# Designing a minibinder against an ArsR-family transcriptional regulator

The target, an ArsR-family regulator from Oceanobacillus: MVQSQTRYESQELTELLRIMSDPTRLLMAYFLQSKTYCVCEFVEMFEMTQPAISQHIRKLKRMDLITETRKGQWRYFTINDQSPYYSLVQQILNTINPEDTKVKSILLKEKPMEC

The starting binder, 94 residues long: NVKDVNGEITVYKTPPEYGAEPLYLRSKSGKYFLVMIFPGGSYEVAEIDEDDYDWAKENGEEKPAIDVLLEVKKEHNEEAMEKVASALAKLYNQ

Co-folded model of the target and the binder:
Amino acid sequence: MVQSQTRYESQELTELLRIMSDPTRLLMAYFLQSKTYCVCEFVEMFEMTQPAISQHIRKLKRMDLITETRKGQWRYFTINDQSPYYSLVQQILNTINPEDTKVKSILLKEKPMEC
Amino acid sequence: NVKDVNGEITVYKTPPEYGAEPLYLRSKSGKYFLVMIFPGGSYEVAEIDEDDYDWAKENGEEKPAIDVLLEVKKEHNEEAMEKVASALAKLYNQ
Repeated sequence: MVQSQTRYESQELTELLRIMSDPTRLLMAYFLQSKTYCVCEFVEMFEMTQPAISQHIRKLKRMDLITETRKGQWRYFTINDQSPYYSLVQQILNTINPEDTKVKSILLKEKPMEC
Repeated sequence: NVKDVNGEITVYKTPPEYGAEPLYLRSKSGKYFLVMIFPGGSYEVAEIDEDDYDWAKENGEEKPAIDVLLEVKKEHNEEAMEKVASALAKLYNQ
């Protein structure tokens, strides 16, 4: 089976790369590949305020990179594997070294939380 | 405090997010801020970019900060209102 490569308009790709270039958004997407998270968990992990985290979430959602699920009053996020950008984003994220010092320090701050 | 928030200060109020009430503010020098007010009357602030502020202009309601402070007083208490007022005045003068 021959698999075709997804193609993007240059402006569309530029915007995707602009969204992914932020260190916080990059690592948020990285963690969302393997687990769901809520806002409170990201606040603790990244040691940022809720408004700061909320803006990063909005940018990722507007670019169709993450999806939101509601369970009762709680809102959870995960990587959007139905995104037209998913294959490219996954390739970028898979180049991140899981032994990266920043990645490990953020994971140490992860707390079991019910949002 | 409330006396430092005059008719010059306006904000964009957008629908509640993650249990908080968002207020978007542009300072005198052209910086942008998001203030989130929580159910207990506390607040948090982040500096944001122009894209975030422009989104708020398109999706929110422009209100005089005074009107928002009256809502905070009614929904919470005078102490919360004074804290938010001081925050808005400080951020506006950045």

The site centred on a mostly helical stretch of the target from Thr49 to Arg62. Pro51 and Ala52 offered a small nonpolar surface among polar neighbours, while Arg58, Lys59 and Arg62 formed a positively charged patch. The target's Val39, Arg75 and Phe77 lay nearby. All structures and binding effects described here were inferred by computation, not observed in experiments.

## The central sheet and its flanks

The first candidate carried E44N, in the binder's fourth strand. Glu44 lay against the target's Thr49 and Pro51 and hydrogen-bonded to the backbone of Gln50. Applied to this binder, the mutation was predicted to be detrimental to binding. Asn44 kept the packing but lost the hydrogen bond, probably because it was too short to reach. Hydrogen bonds from binder Glu17 to target Ser54, and from the binder's Val45 backbone to target Thr49, also disappeared.

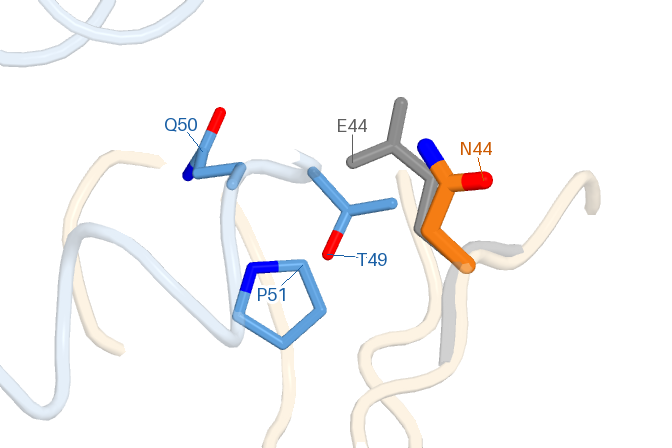
E44N beside target Thr49, Gln50 and Pro51, with the old side chain gray, the new one orange and target residues blue. The close-ups each come from a single predicted structure, whose polar contacts are dashed; a bond that most other predictions lack is treated as absent in the text.

W55E replaced a tryptophan in the binder's first helix that rested on the target's Arg58 and Arg62. With this mutation included, the binder was expected to underperform the starting design. Glu55 formed a salt bridge with Arg62 but no longer touched Arg58, which also lost its hydrogen bond to binder Tyr24. A charge pair apparently could not replace a broad ring covering both arginines.

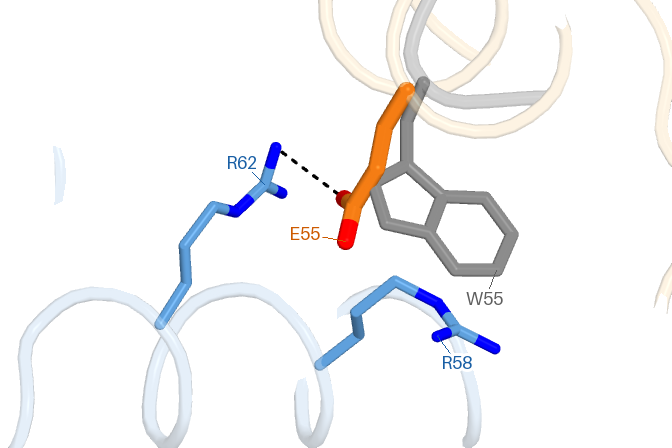
W55E beside target Arg58 and Arg62.

Y18M+F38M+A46W altered a loop and the sheet together. Binder Tyr18 nestled against target Val39, Ser54, Arg75 and Phe77, with a backbone hydrogen bond to Gln50. Binder Phe38 met target Gln50, and Ala46 met target Pro51 and Ala52. This form was predicted to perform far worse than the starting design. It could not be placed reliably on the target, so lost aromatic packing and crowding by tryptophan both remained possible causes.

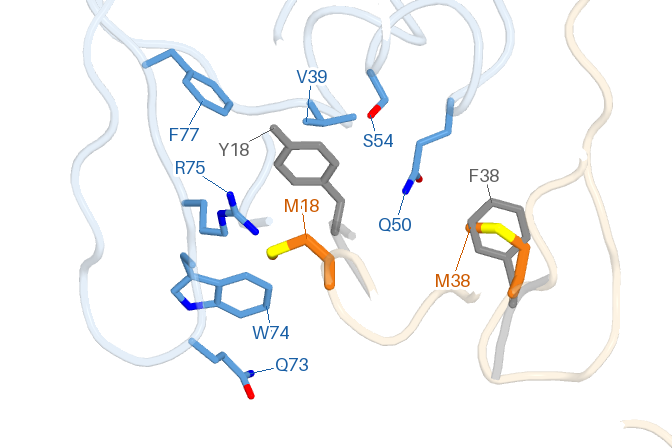
Y18M and F38M, overlaid on the earlier design's pose, near target Val39, Gln50, Ser54, Arg75 and Phe77.

L34F enlarged a third-strand leucine that touched the target's Pro51 and Gln55. Predicted binding deteriorated sharply versus the starting design. Phe34 retained only the Pro51 contact, and the binder's Glu17 and Tyr18 lost their hydrogen bonds to target Ser54 and Gln50. The rigid ring may have been too bulky, shifting the partners enough to disturb the loop.

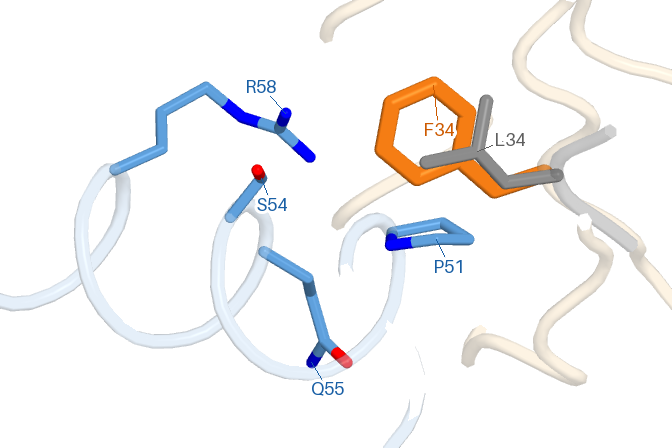
L34F among target Pro51, Ser54, Gln55 and Arg58.

The next candidate combined M36S+A46Y+D52Y. Binder Met36 had covered target Gln50 and Pro51, Ala46 had met Pro51 and Ala52, and Asp52 had touched Gln55 while pairing with Lys59. The binder bearing these mutations was predicted to engage the target far less tightly than the starting design. No dependable pose emerged, and the loss could not be assigned to any one mutation.

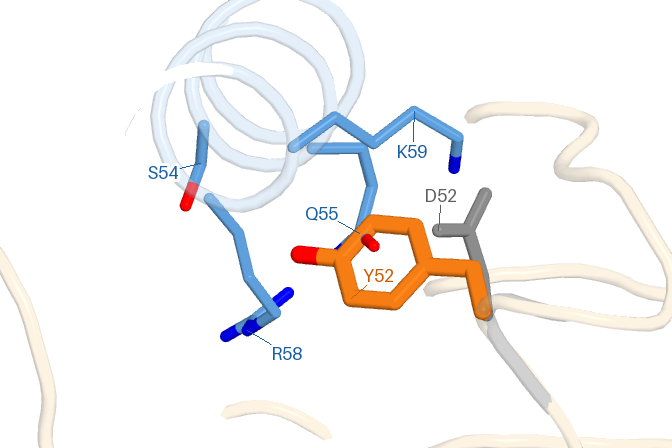
D52Y, overlaid on the earlier design's pose, near target Ser54, Gln55, Arg58 and Lys59.

E17L+M36Q+A46V again changed the methionine and alanine around target Pro51. It also removed binder Glu17, which hydrogen-bonded to target Ser54 and formed a salt bridge with Arg58. Computed against the starting design, the outcome was strongly negative. The binding arrangement was uncertain, although leucine could not have supplied the glutamate's polar interactions.

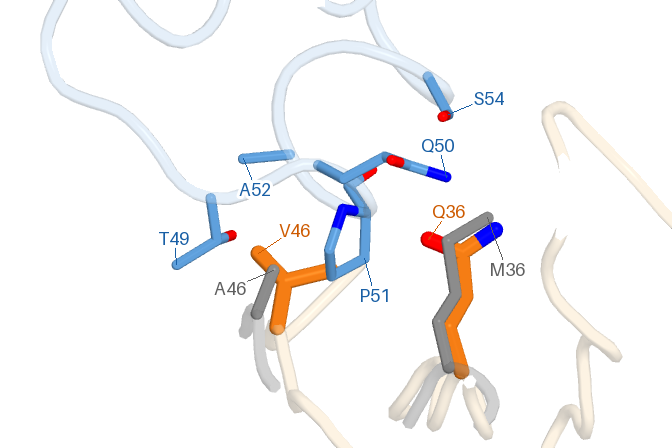
A46V and M36Q beside target Thr49, Gln50, Pro51, Ala52 and Ser54.

## The third helix and the strands facing target Gln50

A89S changed an alanine in the binder's third helix that had no persistent target contact. The mutation was predicted to be neutral for binding. Ser89 likewise stayed out of the interface, which probably explained the tolerance, though binder Asp51 came near the like-charged target Glu15. The starting design remained the best design so far.

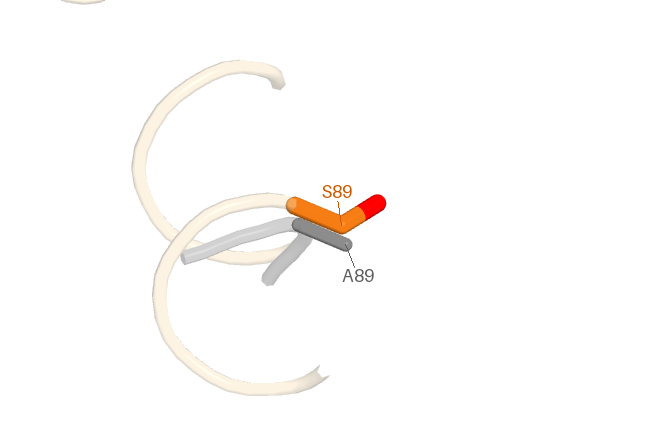
A89S, with no target residue near enough to show.

F38H+V45L+A46L replaced the binder's ring against target Gln50, the valine whose backbone bonded to target Thr49, and the alanine against target Pro51 and Ala52. With these included, the binder was expected to fall far short of the starting design. Leu46 kept its contacts, but His38 and Leu45 made no lasting ones. The binder's Glu17 and Tyr18 lost their hydrogen bonds, and Tyr18 traded packing on target Ser54 for Gln50. A new salt bridge from binder Glu58 to target Arg62 apparently did not compensate.

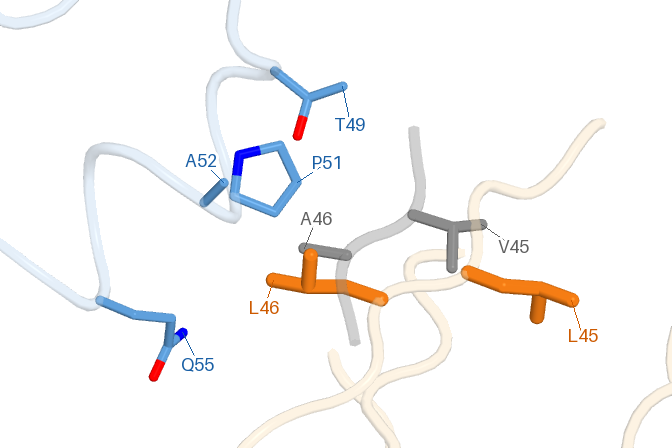
A46L and V45L beside target Thr49, Pro51, Ala52 and Gln55.

F38I changed only the ring that lay on target Gln50. In the prediction, this form performed far worse than the starting design. Ile38 merely grazed Gln50, and the binder's Val45 lost its backbone bond to target Thr49. A flat aromatic face probably suited the glutamine better than a shorter, branched side chain.

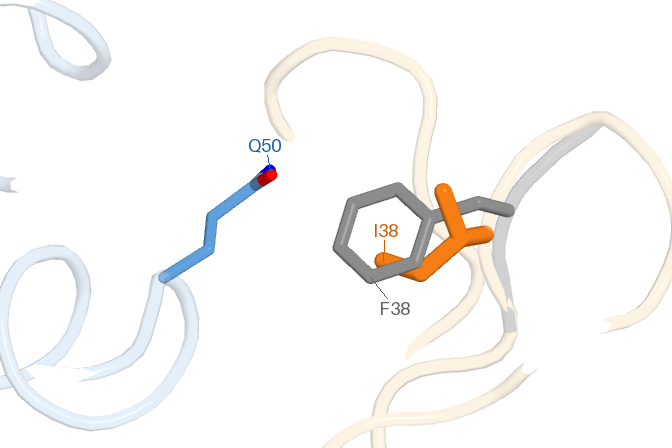
F38I beside target Gln50.

## The first helix and the charged surface

D51E lengthened an aspartate in the binder's first helix that had no stable target contact. Predicted binding improved over the starting design. Glu51 formed a salt bridge with target Arg18, presumably brought within reach by the extra methylene group. This seemed to outweigh both its proximity to the negative target Glu15 and the loss of binder Val45's backbone bond. The candidate became the best design so far, and D51E was carried forward.

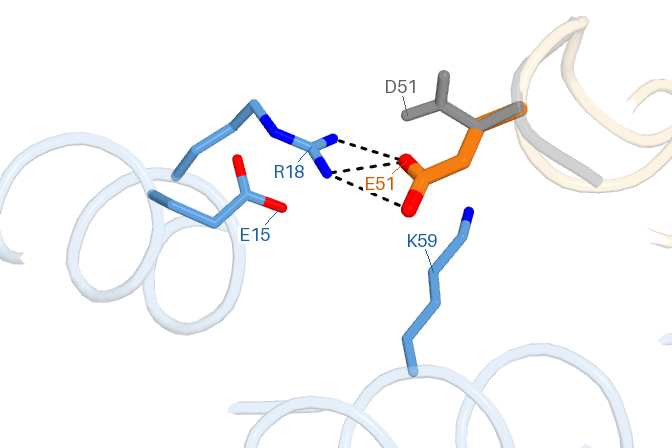
D51E among target Glu15, Arg18 and Lys59.

Y18F+L34E+E51R removed the hydroxyl from the tyrosine against target Arg75 and Phe77, charged the position touching target Pro51 and Gln55, and reversed the charge paired with target Arg18. This binder was predicted to engage the target far less tightly than the best design so far. Its pose was unresolved, leaving repulsion from Arg18 and burial of a carboxylate as untested explanations.

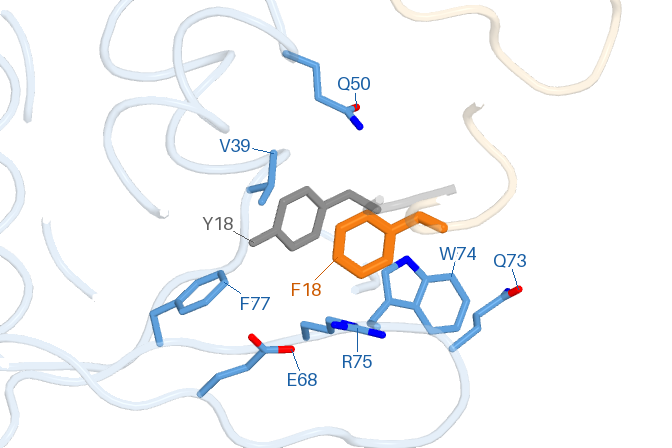
Y18F, overlaid on the earlier design's pose, near target Val39, Gln50, Arg75 and Phe77.

In N6D+D52E+Y92L, only binder Asp52 had been in steady contact, with target Gln55 and Lys59. Computed against the best design so far, the outcome was flat, and the mutations were not kept. Glu52 formed salt bridges with target Arg58 and Lys59, and binder Glu51 also paired with Lys59. However, binder Tyr24 and Leu34 lost contact with target Gln55, so gains and losses may have cancelled.

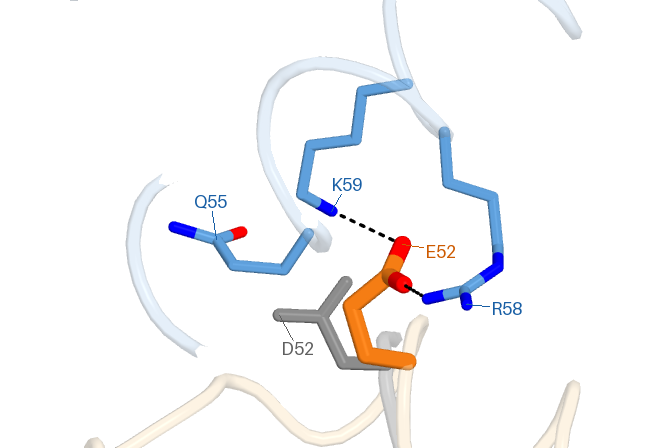
D52E beside target Gln55, Arg58 and Lys59.

Y24M+L34R+E51M replaced the tyrosine hydrogen-bonded to target Gln55 and Arg58, the leucine against target Pro51 and Gln55, and the glutamate paired with target Arg18. The combination was predicted to be highly detrimental relative to the best design so far. No trustworthy pose was obtained. Removing polar partners while adding positive charge near a basic surface plausibly contributed.

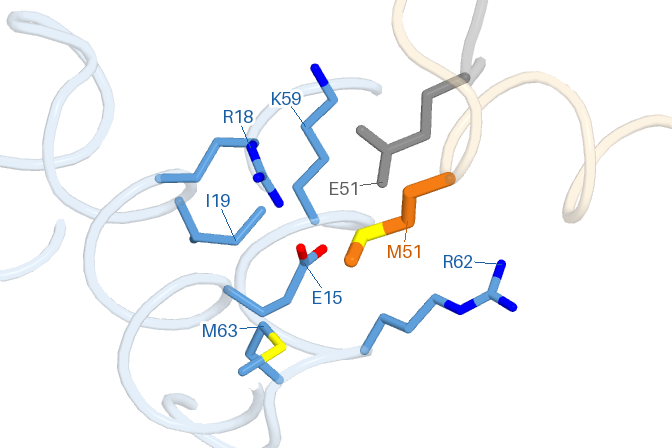
E51M near target Glu15, Arg18, Lys59 and Arg62.

## The sheet and its outlying positions

I9D+P15E+L34A made two binder loop positions outside the interface acidic and shortened the leucine against target Pro51 and Gln55. With these included, the binder was expected to outbind the best design so far, and all three were carried forward. Ala34 only brushed Pro51, and the new acids made no steady contacts. Binder Val45 regained its backbone bond to target Thr49, while Tyr24 lost its bond to target Gln55. A smaller residue may have let the sheet settle, or added negative charge may have suited the basic site; the effects were not separated.

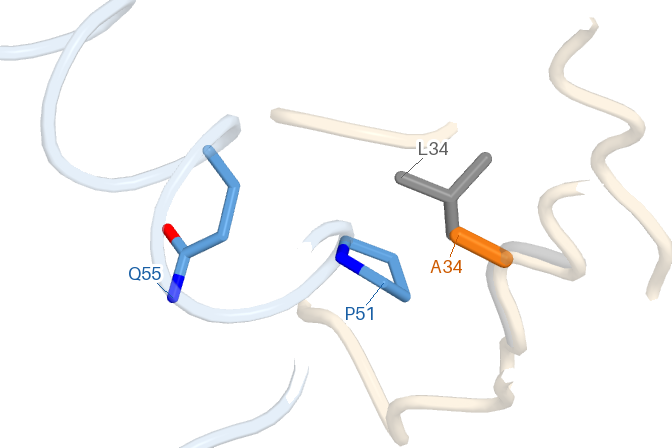
L34A beside target Pro51 and Gln55.

E21Q+L25I+L70E changed residues in the binder's second strand and second helix, none in sustained contact with the target. This form was predicted to perform better than the best design so far and replaced it. The new residues also stayed clear of the target, so the contacts did not explain the gain.

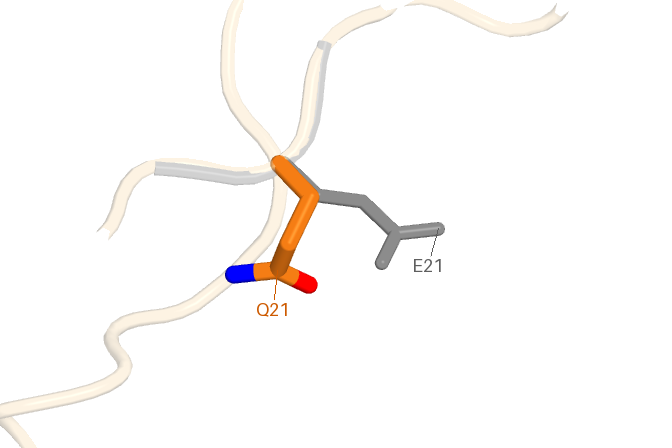
E21Q, with no target residue close enough to draw.

Y24I removed the second-strand tyrosine that still hydrogen-bonded to target Arg58. Predicted binding deteriorated versus the best design so far. Ile24 made no lasting target contact, probably because it lacked both the reach and the hydroxyl of tyrosine.

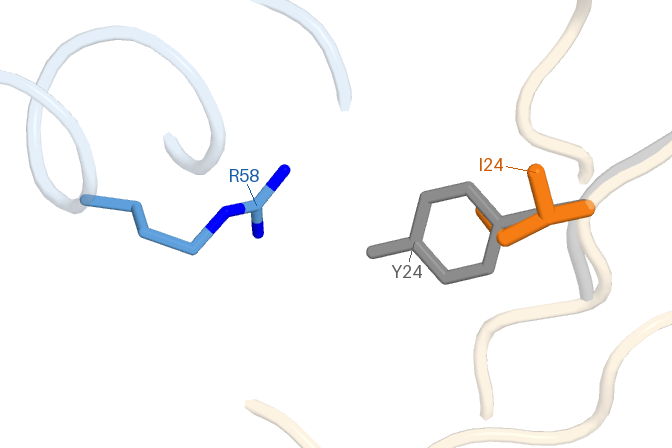
Y24I beside target Arg58.

Y43H changed a fourth-strand residue with no regular target contact. The binder bearing it was predicted to engage the target about as tightly as the best design so far. His43 also made no steady contact, consistent with a position contributing little to the interface, and it was not retained.

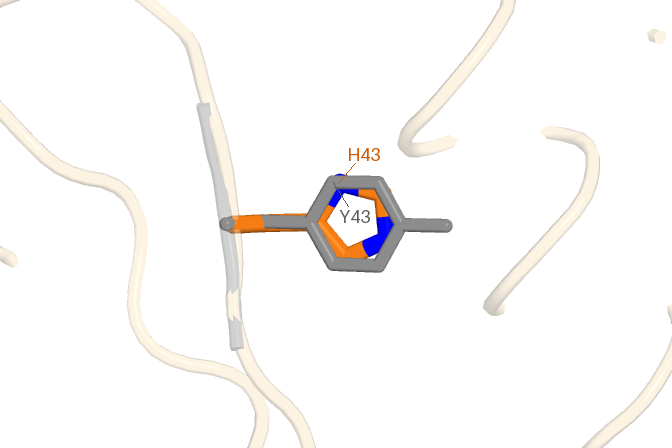
Y43H, with no target residue near enough to appear.

## The interface as a whole

The best design overall carried I9D+P15E+E21Q+L25I+L34A+D51E+L70E. It was predicted to bind far better than the starting design, through a confidently modelled interface.

Its sequence: NVKDVNGEDTVYKTEPEYGAQPLYIRSKSGKYFAVMIFPGGSYEVAEIDEEDYDWAKENGEEKPAIDVLEEVKKEHNEEAMEKVASALAKLYNQ

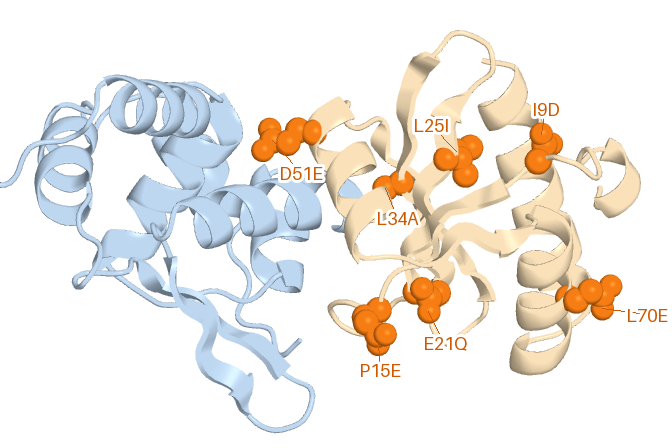
The final complex, with the target pale blue, the binder pale orange and side chains that differ from the start as orange spheres.

The predictions favored a closely fitting sheet over target Thr49 to Ala52. On the binder, this meant an aromatic Phe38, a Glu44 long enough to reach the target backbone, and little bulk at position 34. Binder Met36 and the small Ala46 completed that surface, while Glu17 and Tyr18 supplied polar and aromatic contacts from the loop. These four were changed only in combinations, so their individual requirements remained uncertain.

Toward the target's basic residues, the predictions favored a mixture of acids and rings: binder Glu51 reaching target Arg18, Asp49 and Asp52 pairing with target Lys59, Tyr24 bonding to target Arg58, and Trp55 covering target Arg58 and Arg62. They argued against shortening binder Glu44 to asparagine, enlarging position 34, or giving up the rings at positions 24, 38 and 55, even where the replacement gained a salt bridge.